User: The target is a Ralstonia protein harboring a cystathionine-beta-synthase domain, and the binder is a 67-residue minibinder.

Target sequence: MKVSDILHVKGNTLYTVAPETKLQVAVQTMAEYDIGSLVVMEYGELVGMLTFREIILVLARNNGKVDDGTTIRKVMDDHPLTCTPETEVNEVRRMMLERHARYLPVLDNRTLMGVISFYDVAKAVFEEQNFENKMLKAYIRDWPKEEASED

Starting binder: RRRSSDFSFEEIVRALIRLLRSSKSPEMKMELLELLKDFLRRVAGDPEVSRFLRDLKEEVKEFRRRQ

Predicted starting complex, target first:
Amino acid sequence: MKVSDILHVKGNTLYTVAPETKLQVAVQTMAEYDIGSLVVMEYGELVGMLTFREIILVLARNNGKVDDGTTIRKVMDDHPLTCTPETEVNEVRRMMLERHARYLPVLDNRTLMGVISFYDVAKAVFEEQNFENKMLKAYIRDWPKEEASED
Amino acid sequence: RRRSSDFSFEEIVRALIRLLRSSKSPEMKMELLELLKDFLRRVAGDPEVSRFLRDLKEEVKEFRRRQ
């Protein structure tokens, strides 16, 4: 299973912001659209990523004291971990766990294709296992053995 | 001691509480809850956060009750 397979199922709704956007506006946008990440774009290029992690870190760093003028540029992850449409989903899972990243922008030759979340990965893996389980149950149903249970 | 940053802080916290209360994504709520618990542990005893700690703790209790 590849990242492109997840993007195909998930759809490509993409939320972006400019780096000079004020932090409180960005958080309100996240709440309004019920989303956990914003891709930060400047002149058509990805320049960063804003997630709950960055928001909580700035609150913790300053004991909750954040200036009105604080912009996304000051708090964003300016070198986010990324992947490609061809990246294997298990590699994405490994990257997310090792780097503590819950959201990865997907780039195809510098073009932003979407965002993959830890939830998207978990859902895709679960649904793949559920499909295999349904196929196994179909094979058992067609087999003449009834509940020859495990002892 | 009064700063304009207190204003932005309260707006950010209110937006996060709104997400925790009203989001339709259980996984995003759990992510946010985990991060907020870690934050609360780090800032425990800070008087500037005492008011919103009460509100935030209540939202966490409400969310756990609804599981």

What is the site like?

Advisor: It is mostly helical, including target residues 23–31, 52–60 and 118–120, with bordering loops and a little strand. Nothing here is measured: all structures and effects on binding are a model's predictions.

User: Does the binder variant with D6N, L19G and L35M bind better?

Advisor: No, it is a predicted regression. Neither it nor the start docks reliably, so no contact explains this. Glycine can destabilize the binder's first helix, but the loop change at 6 and second-helix change at 35 could also matter.

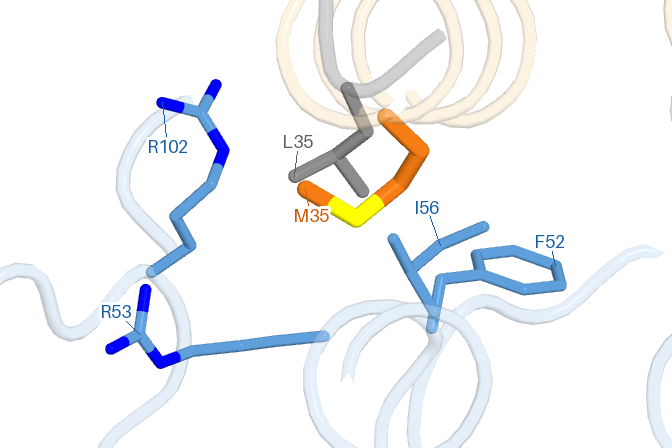
L35M near target F52, R53 and I56, with the old binder overlaid on the new pose, the old side chain gray, the new one orange and target residues blue. Each close-up shows one of several predicted models, with close polar atoms joined by dashes; some don't hold up in repeat predictions, and the text doesn't count them.

User: Is E31Q a downgrade from the running best?

Advisor: Yes, a predicted downgrade. It removes a negative charge from the second helix while keeping the shape. The binder's placement stays uncertain, so no partner can be named.

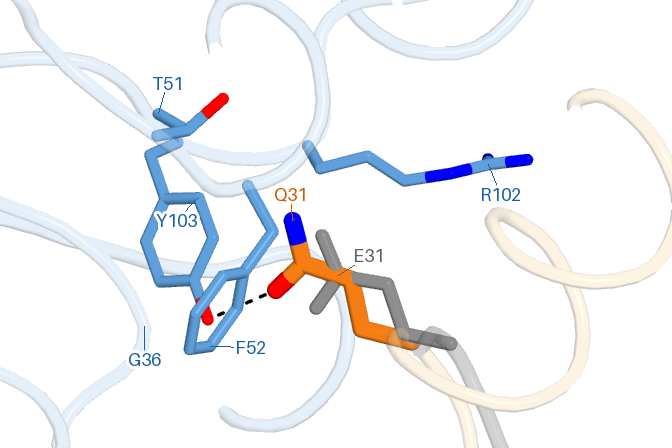
E31Q with target F52, R102 and Y103.

User: What do S5N, I12N and E27D do to the complex?

Advisor: They are predicted to weaken it, again without a trustworthy pose. I12N makes a hydrophobic first-helix position polar, a plausible cost that cannot be separated from the other mutations.

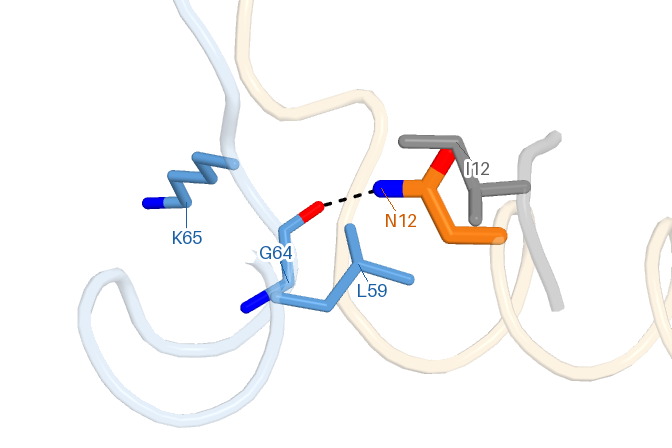
I12N near target L59, G64 and K65, with the old binder overlaid.

User: What's the likely effect of S8A, E27H and L36N?

Advisor: Likely a loss in binding. The helices give up a hydroxyl, a negative charge and a leucine, but with docking unresolved, the cause is unclear.

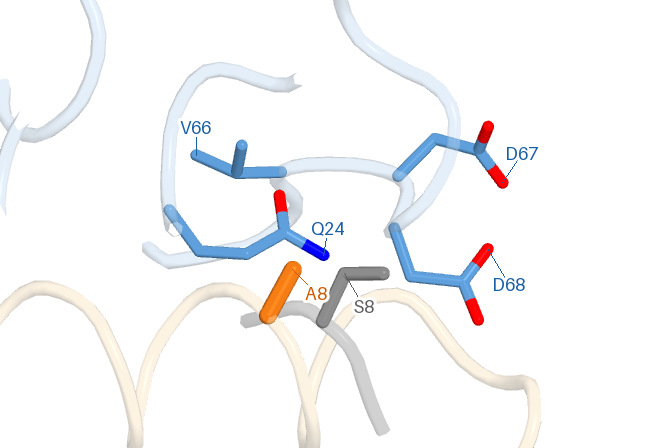
S8A with target Q24, V66 and D68.

User: Do E11L and A15F improve binding?

Advisor: No, the prediction is a regression. Both add hydrophobic bulk to the first helix without settling the binder onto the target.

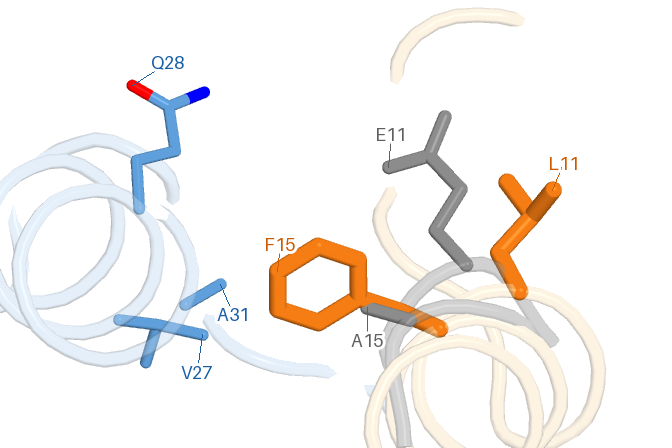
A15F and E11L near target V27, Q28 and A31, with the old binder overlaid.

User: Should R1K, L16M and E27K count as a downgrade?

Advisor: Yes, as modelled. The charge reversal at 27 is the most drastic change chemically, but it has company, and there is no dependable interface to inspect.

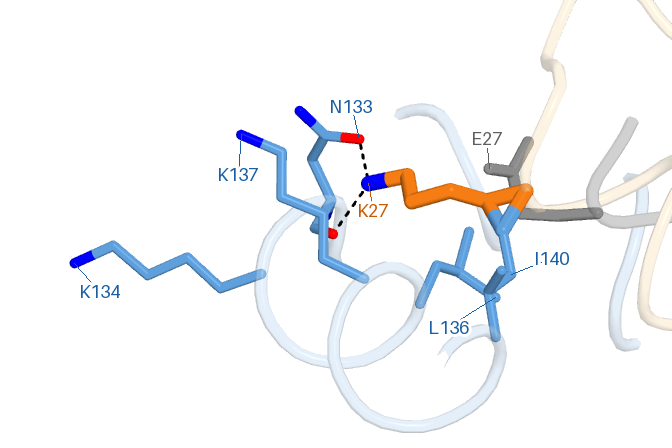
E27K near target N133, K134 and K137, with the old binder overlaid.

User: What does L32K do to the strength of the complex?

Advisor: It is expected to weaken it. The pose remains unsettled, though this second-helix position may prefer a hydrophobic side chain to a charge.

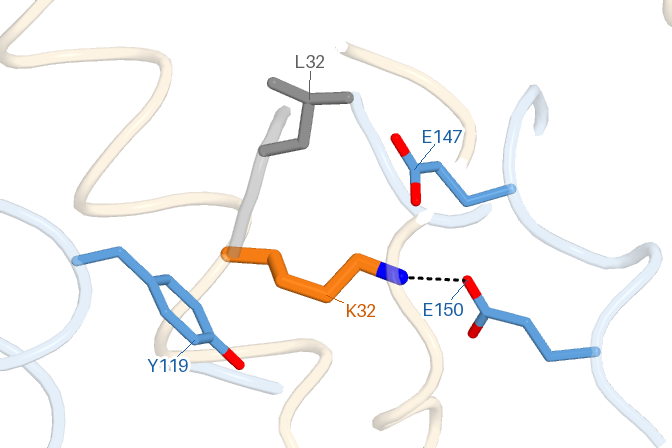
L32K near target Y119, E147 and E150, with the old binder overlaid.

User: What's the likely effect of E27R?

Advisor: Likely a loss in binding. Here the charge reversal stands alone, suggesting glutamate suits this position better than arginine, although no reliable contacts show why.

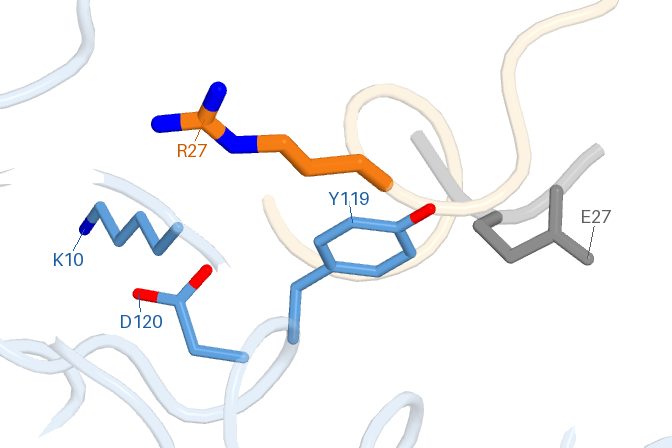
E27R near target K10, Y119 and D120, with the old binder overlaid.

User: Is L32Y an improvement?

Advisor: No, predicted binding is neither better nor worse. Tyrosine's nonpolar ring may stand in for leucine where lysine cannot, but docking is still uncertain. The start remains the running best.

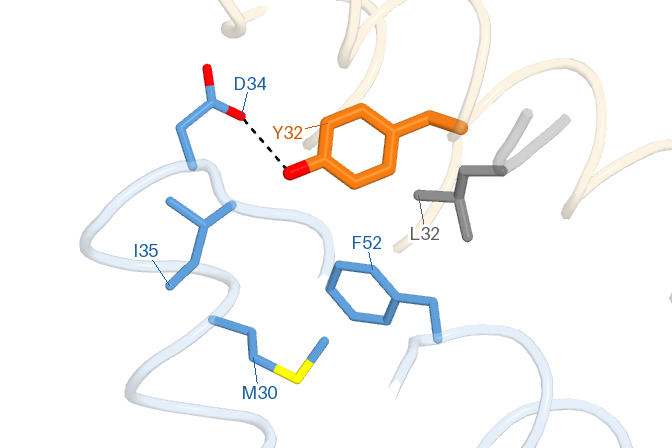
L32Y with target M30, I35 and F52.

User: Is L19I a downgrade from the running best?

Advisor: No, it is a large predicted upgrade and carries forward. The binder now has a well-defined pose, with I19 in its first helix resting against target A31 and F52. Isoleucine is as hydrophobic as leucine but branches closer to the backbone, so the gain probably reflects a better shape for this patch.

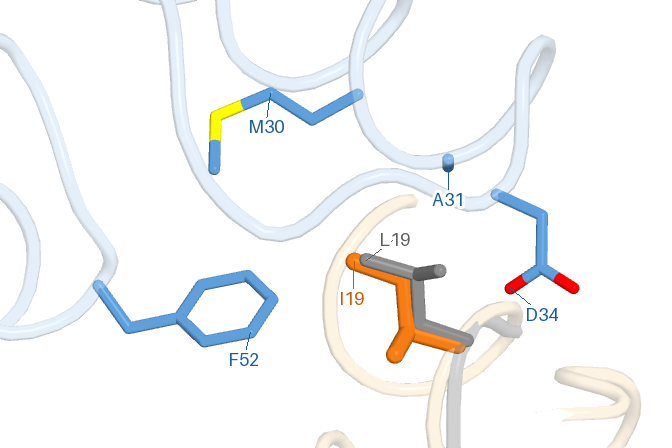
L19I with target M30, A31 and F52.

User: What does F39L do to the complex?

Advisor: It strengthens it in the prediction, and is kept. From the second helix, leucine covers target I56, L59 and A60, just as phenylalanine does. Elsewhere, binder E11 loses touch with target Q24, and binder L36 with target I56. The smaller side chain may sit more comfortably on this aliphatic surface, but the contacts alone don't explain the gain.

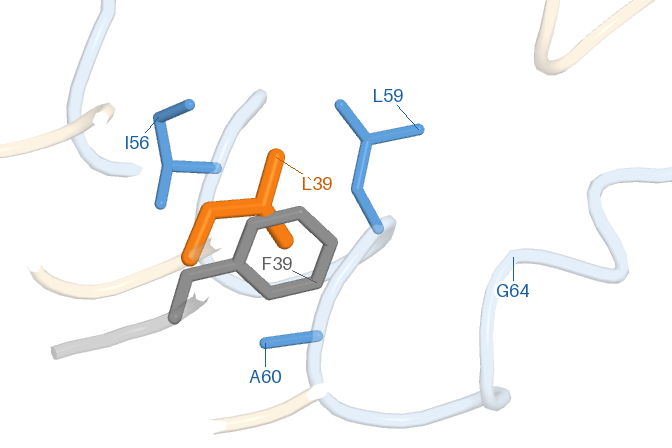
F39L with target I56, L59 and A60.

User: What's the likely effect of R42E?

Advisor: Likely a loss in binding, so arginine stays. Both side chains lie against target A60, leaving the contacts uninformative. The reversed charge or shorter reach could be responsible.

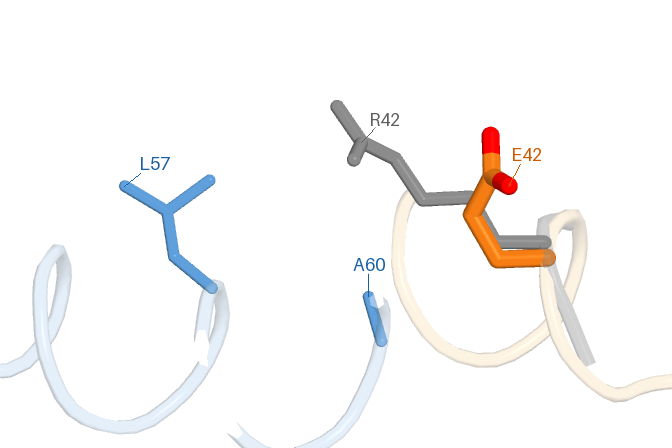
R42E with target L57 and A60.

User: Do A15T and M28I improve binding?

Advisor: Yes, a predicted improvement, and both join the running best. Alanine 15 only grazes target V27 and A31, whereas threonine packs against V27, perhaps through its methyl group. In the second helix, I28 keeps methionine's contacts with target D34, I35, G36 and F52 using a less flexible side chain. Either mutation could supply the gain.

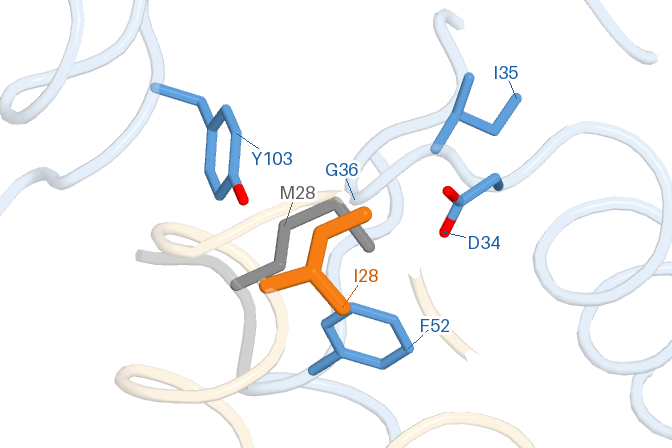
M28I with target D34, I35, G36 and F52.

User: Are F9P, K24L and E31A a downgrade?

Advisor: Yes, a large predicted downgrade, and the binder no longer docks reliably. In the running best, F9 rests on target L59 and G64, and the backbone of loop residue K24 hydrogen-bonds to target D34. Binder E31 lies against target F52, R102 and Y103, and hydrogen-bonds to Y103. Alanine cannot make that side-chain bond, and proline may disturb the first helix, but the blame cannot be assigned to one mutation.

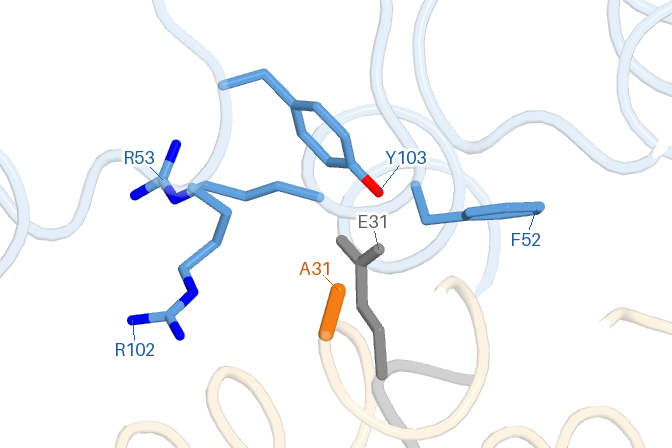
E31A with target F52, R102 and Y103.

User: What do F9G and T15L do to the complex?

Advisor: Nothing notable is predicted, and they are not kept. Glycine only brushes target L59, G64 and V66, giving up the ring's packing, while L15 reaches target Q28 as well as V27. Binder V13 gains contact with target L59, but binder I12 loses it, and binder S8 leaves target V66. Gains and losses may cancel, so this doesn't establish that the ring is dispensable.

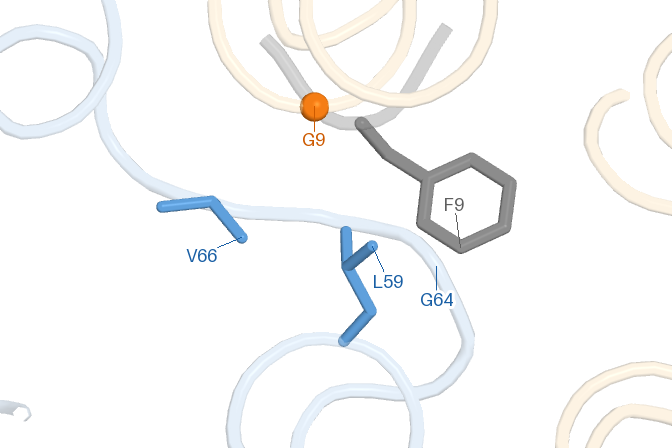
F9G with target L59, G64 and V66.

User: What's the likely effect of R3L, S5P and D46N?

Advisor: Likely a gain in binding, and all three loop mutations carry forward. Their own contacts are faint. L3 and P5 skim target N63 and G64 respectively, where the old residues have no steady contact, and N46 touches N63 more lightly than aspartate does.

The larger change is next door. Binder S4 gains a backbone hydrogen bond to target K65, while binder D6 packs against K65 and bonds backbone to backbone with G64. Binder S8 loses its bond to the backbone of target D68. Proline may stiffen the tail into a shape that suits this target loop, though no variant isolates it.

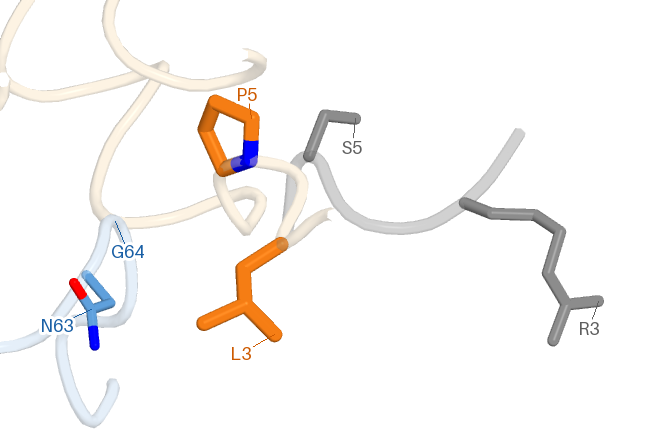
S5P and R3L near target N63 and G64, with the old binder overlaid.

User: Is F9Y an improvement?

Advisor: No, predicted binding is about the same, so phenylalanine stays. Tyrosine retains the packing on target L59, G64 and V66, adds K65 and hydrogen-bonds to the backbone of L59. That bond may only repay the cost of taking the hydroxyl out of water.

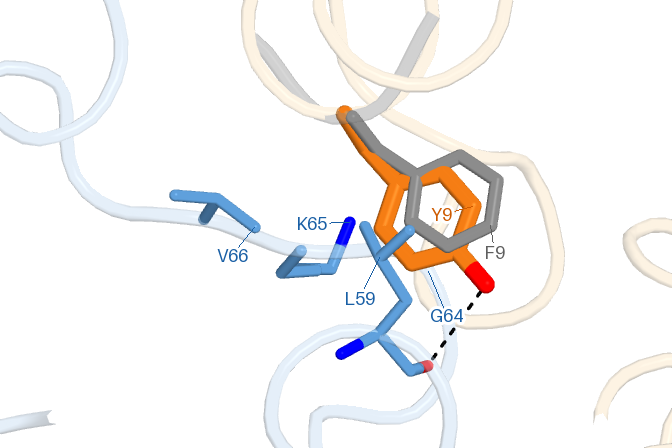
F9Y with target L59, G64, K65 and V66.

User: Is R18Y a downgrade?

Advisor: No, essentially a lateral move in the prediction, and it is not kept. Tyrosine in the first helix sits against target A31, which arginine hardly reaches, but binder V13 loses its contact with target L59. The two effects may offset each other.

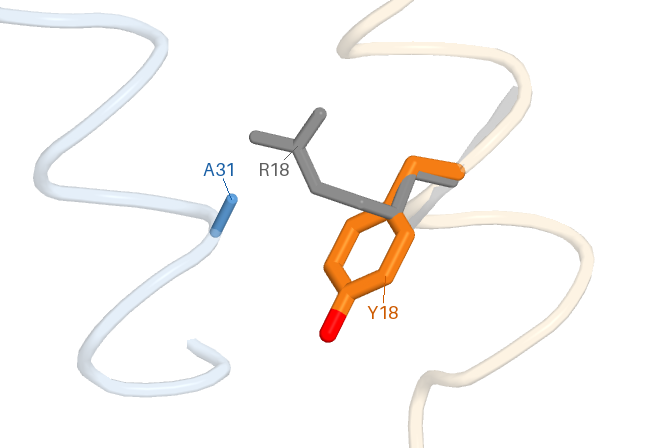
R18Y with target A31.

User: Which design is best overall?

Advisor: The one carrying R3L, S5P, A15T, L19I, M28I, F39L and D46N. It is predicted to bind far better than the start, with a confidently modelled interface.

Its sequence: RRLSPDFSFEEIVRTLIRILRSSKSPEIKMELLELLKDLLRRVAGNPEVSRFLRDLKEEVKEFRRRQ

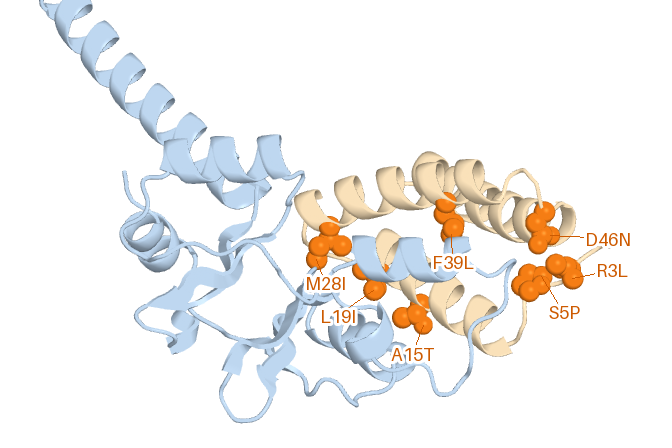
The whole final complex, with the target pale blue, the binder pale orange and side chains that differ from the start as orange spheres.

User: What does this target want from a binder?

Advisor: The predictions favor two helices presenting medium-sized hydrophobic side chains. Target F52 is the hub, surrounded by binder L16, I19, I28, L32 and L35 and touched by E31. Binder F9, I12, V13 and L39 cover target L59, with T15 on target V27 and R42 on target A60. The clearest single-mutation preferences are isoleucine over leucine at 19 and leucine over phenylalanine at 39. Either phenylalanine or tyrosine suits position 9.

Polar contacts frame this core. Binder E31 forms a salt bridge with target R102 and a hydrogen bond with Y103, which may explain why glutamine fares worse. Binder S23 and the K24 backbone bond to target D34, and binder S8 to target Q24 and D68. The tail's S4 and D6 hold the target's 64–66 loop through hydrogen bonds involving backbone atoms.

The predictions argue against neutralizing E31, or placing lysine at 32, glutamate at 42 or arginine at 27. Binder E27 hydrogen-bonds to target S117 and lies against Y119, and although it sits near the like-charged D120, every variant replacing it fares worse. The evidence at 27 and 32, and for E31Q, comes from designs without a reliable pose, so it is less secure. Finally, added contacts such as those of Y9 and Y18 need not improve predicted binding.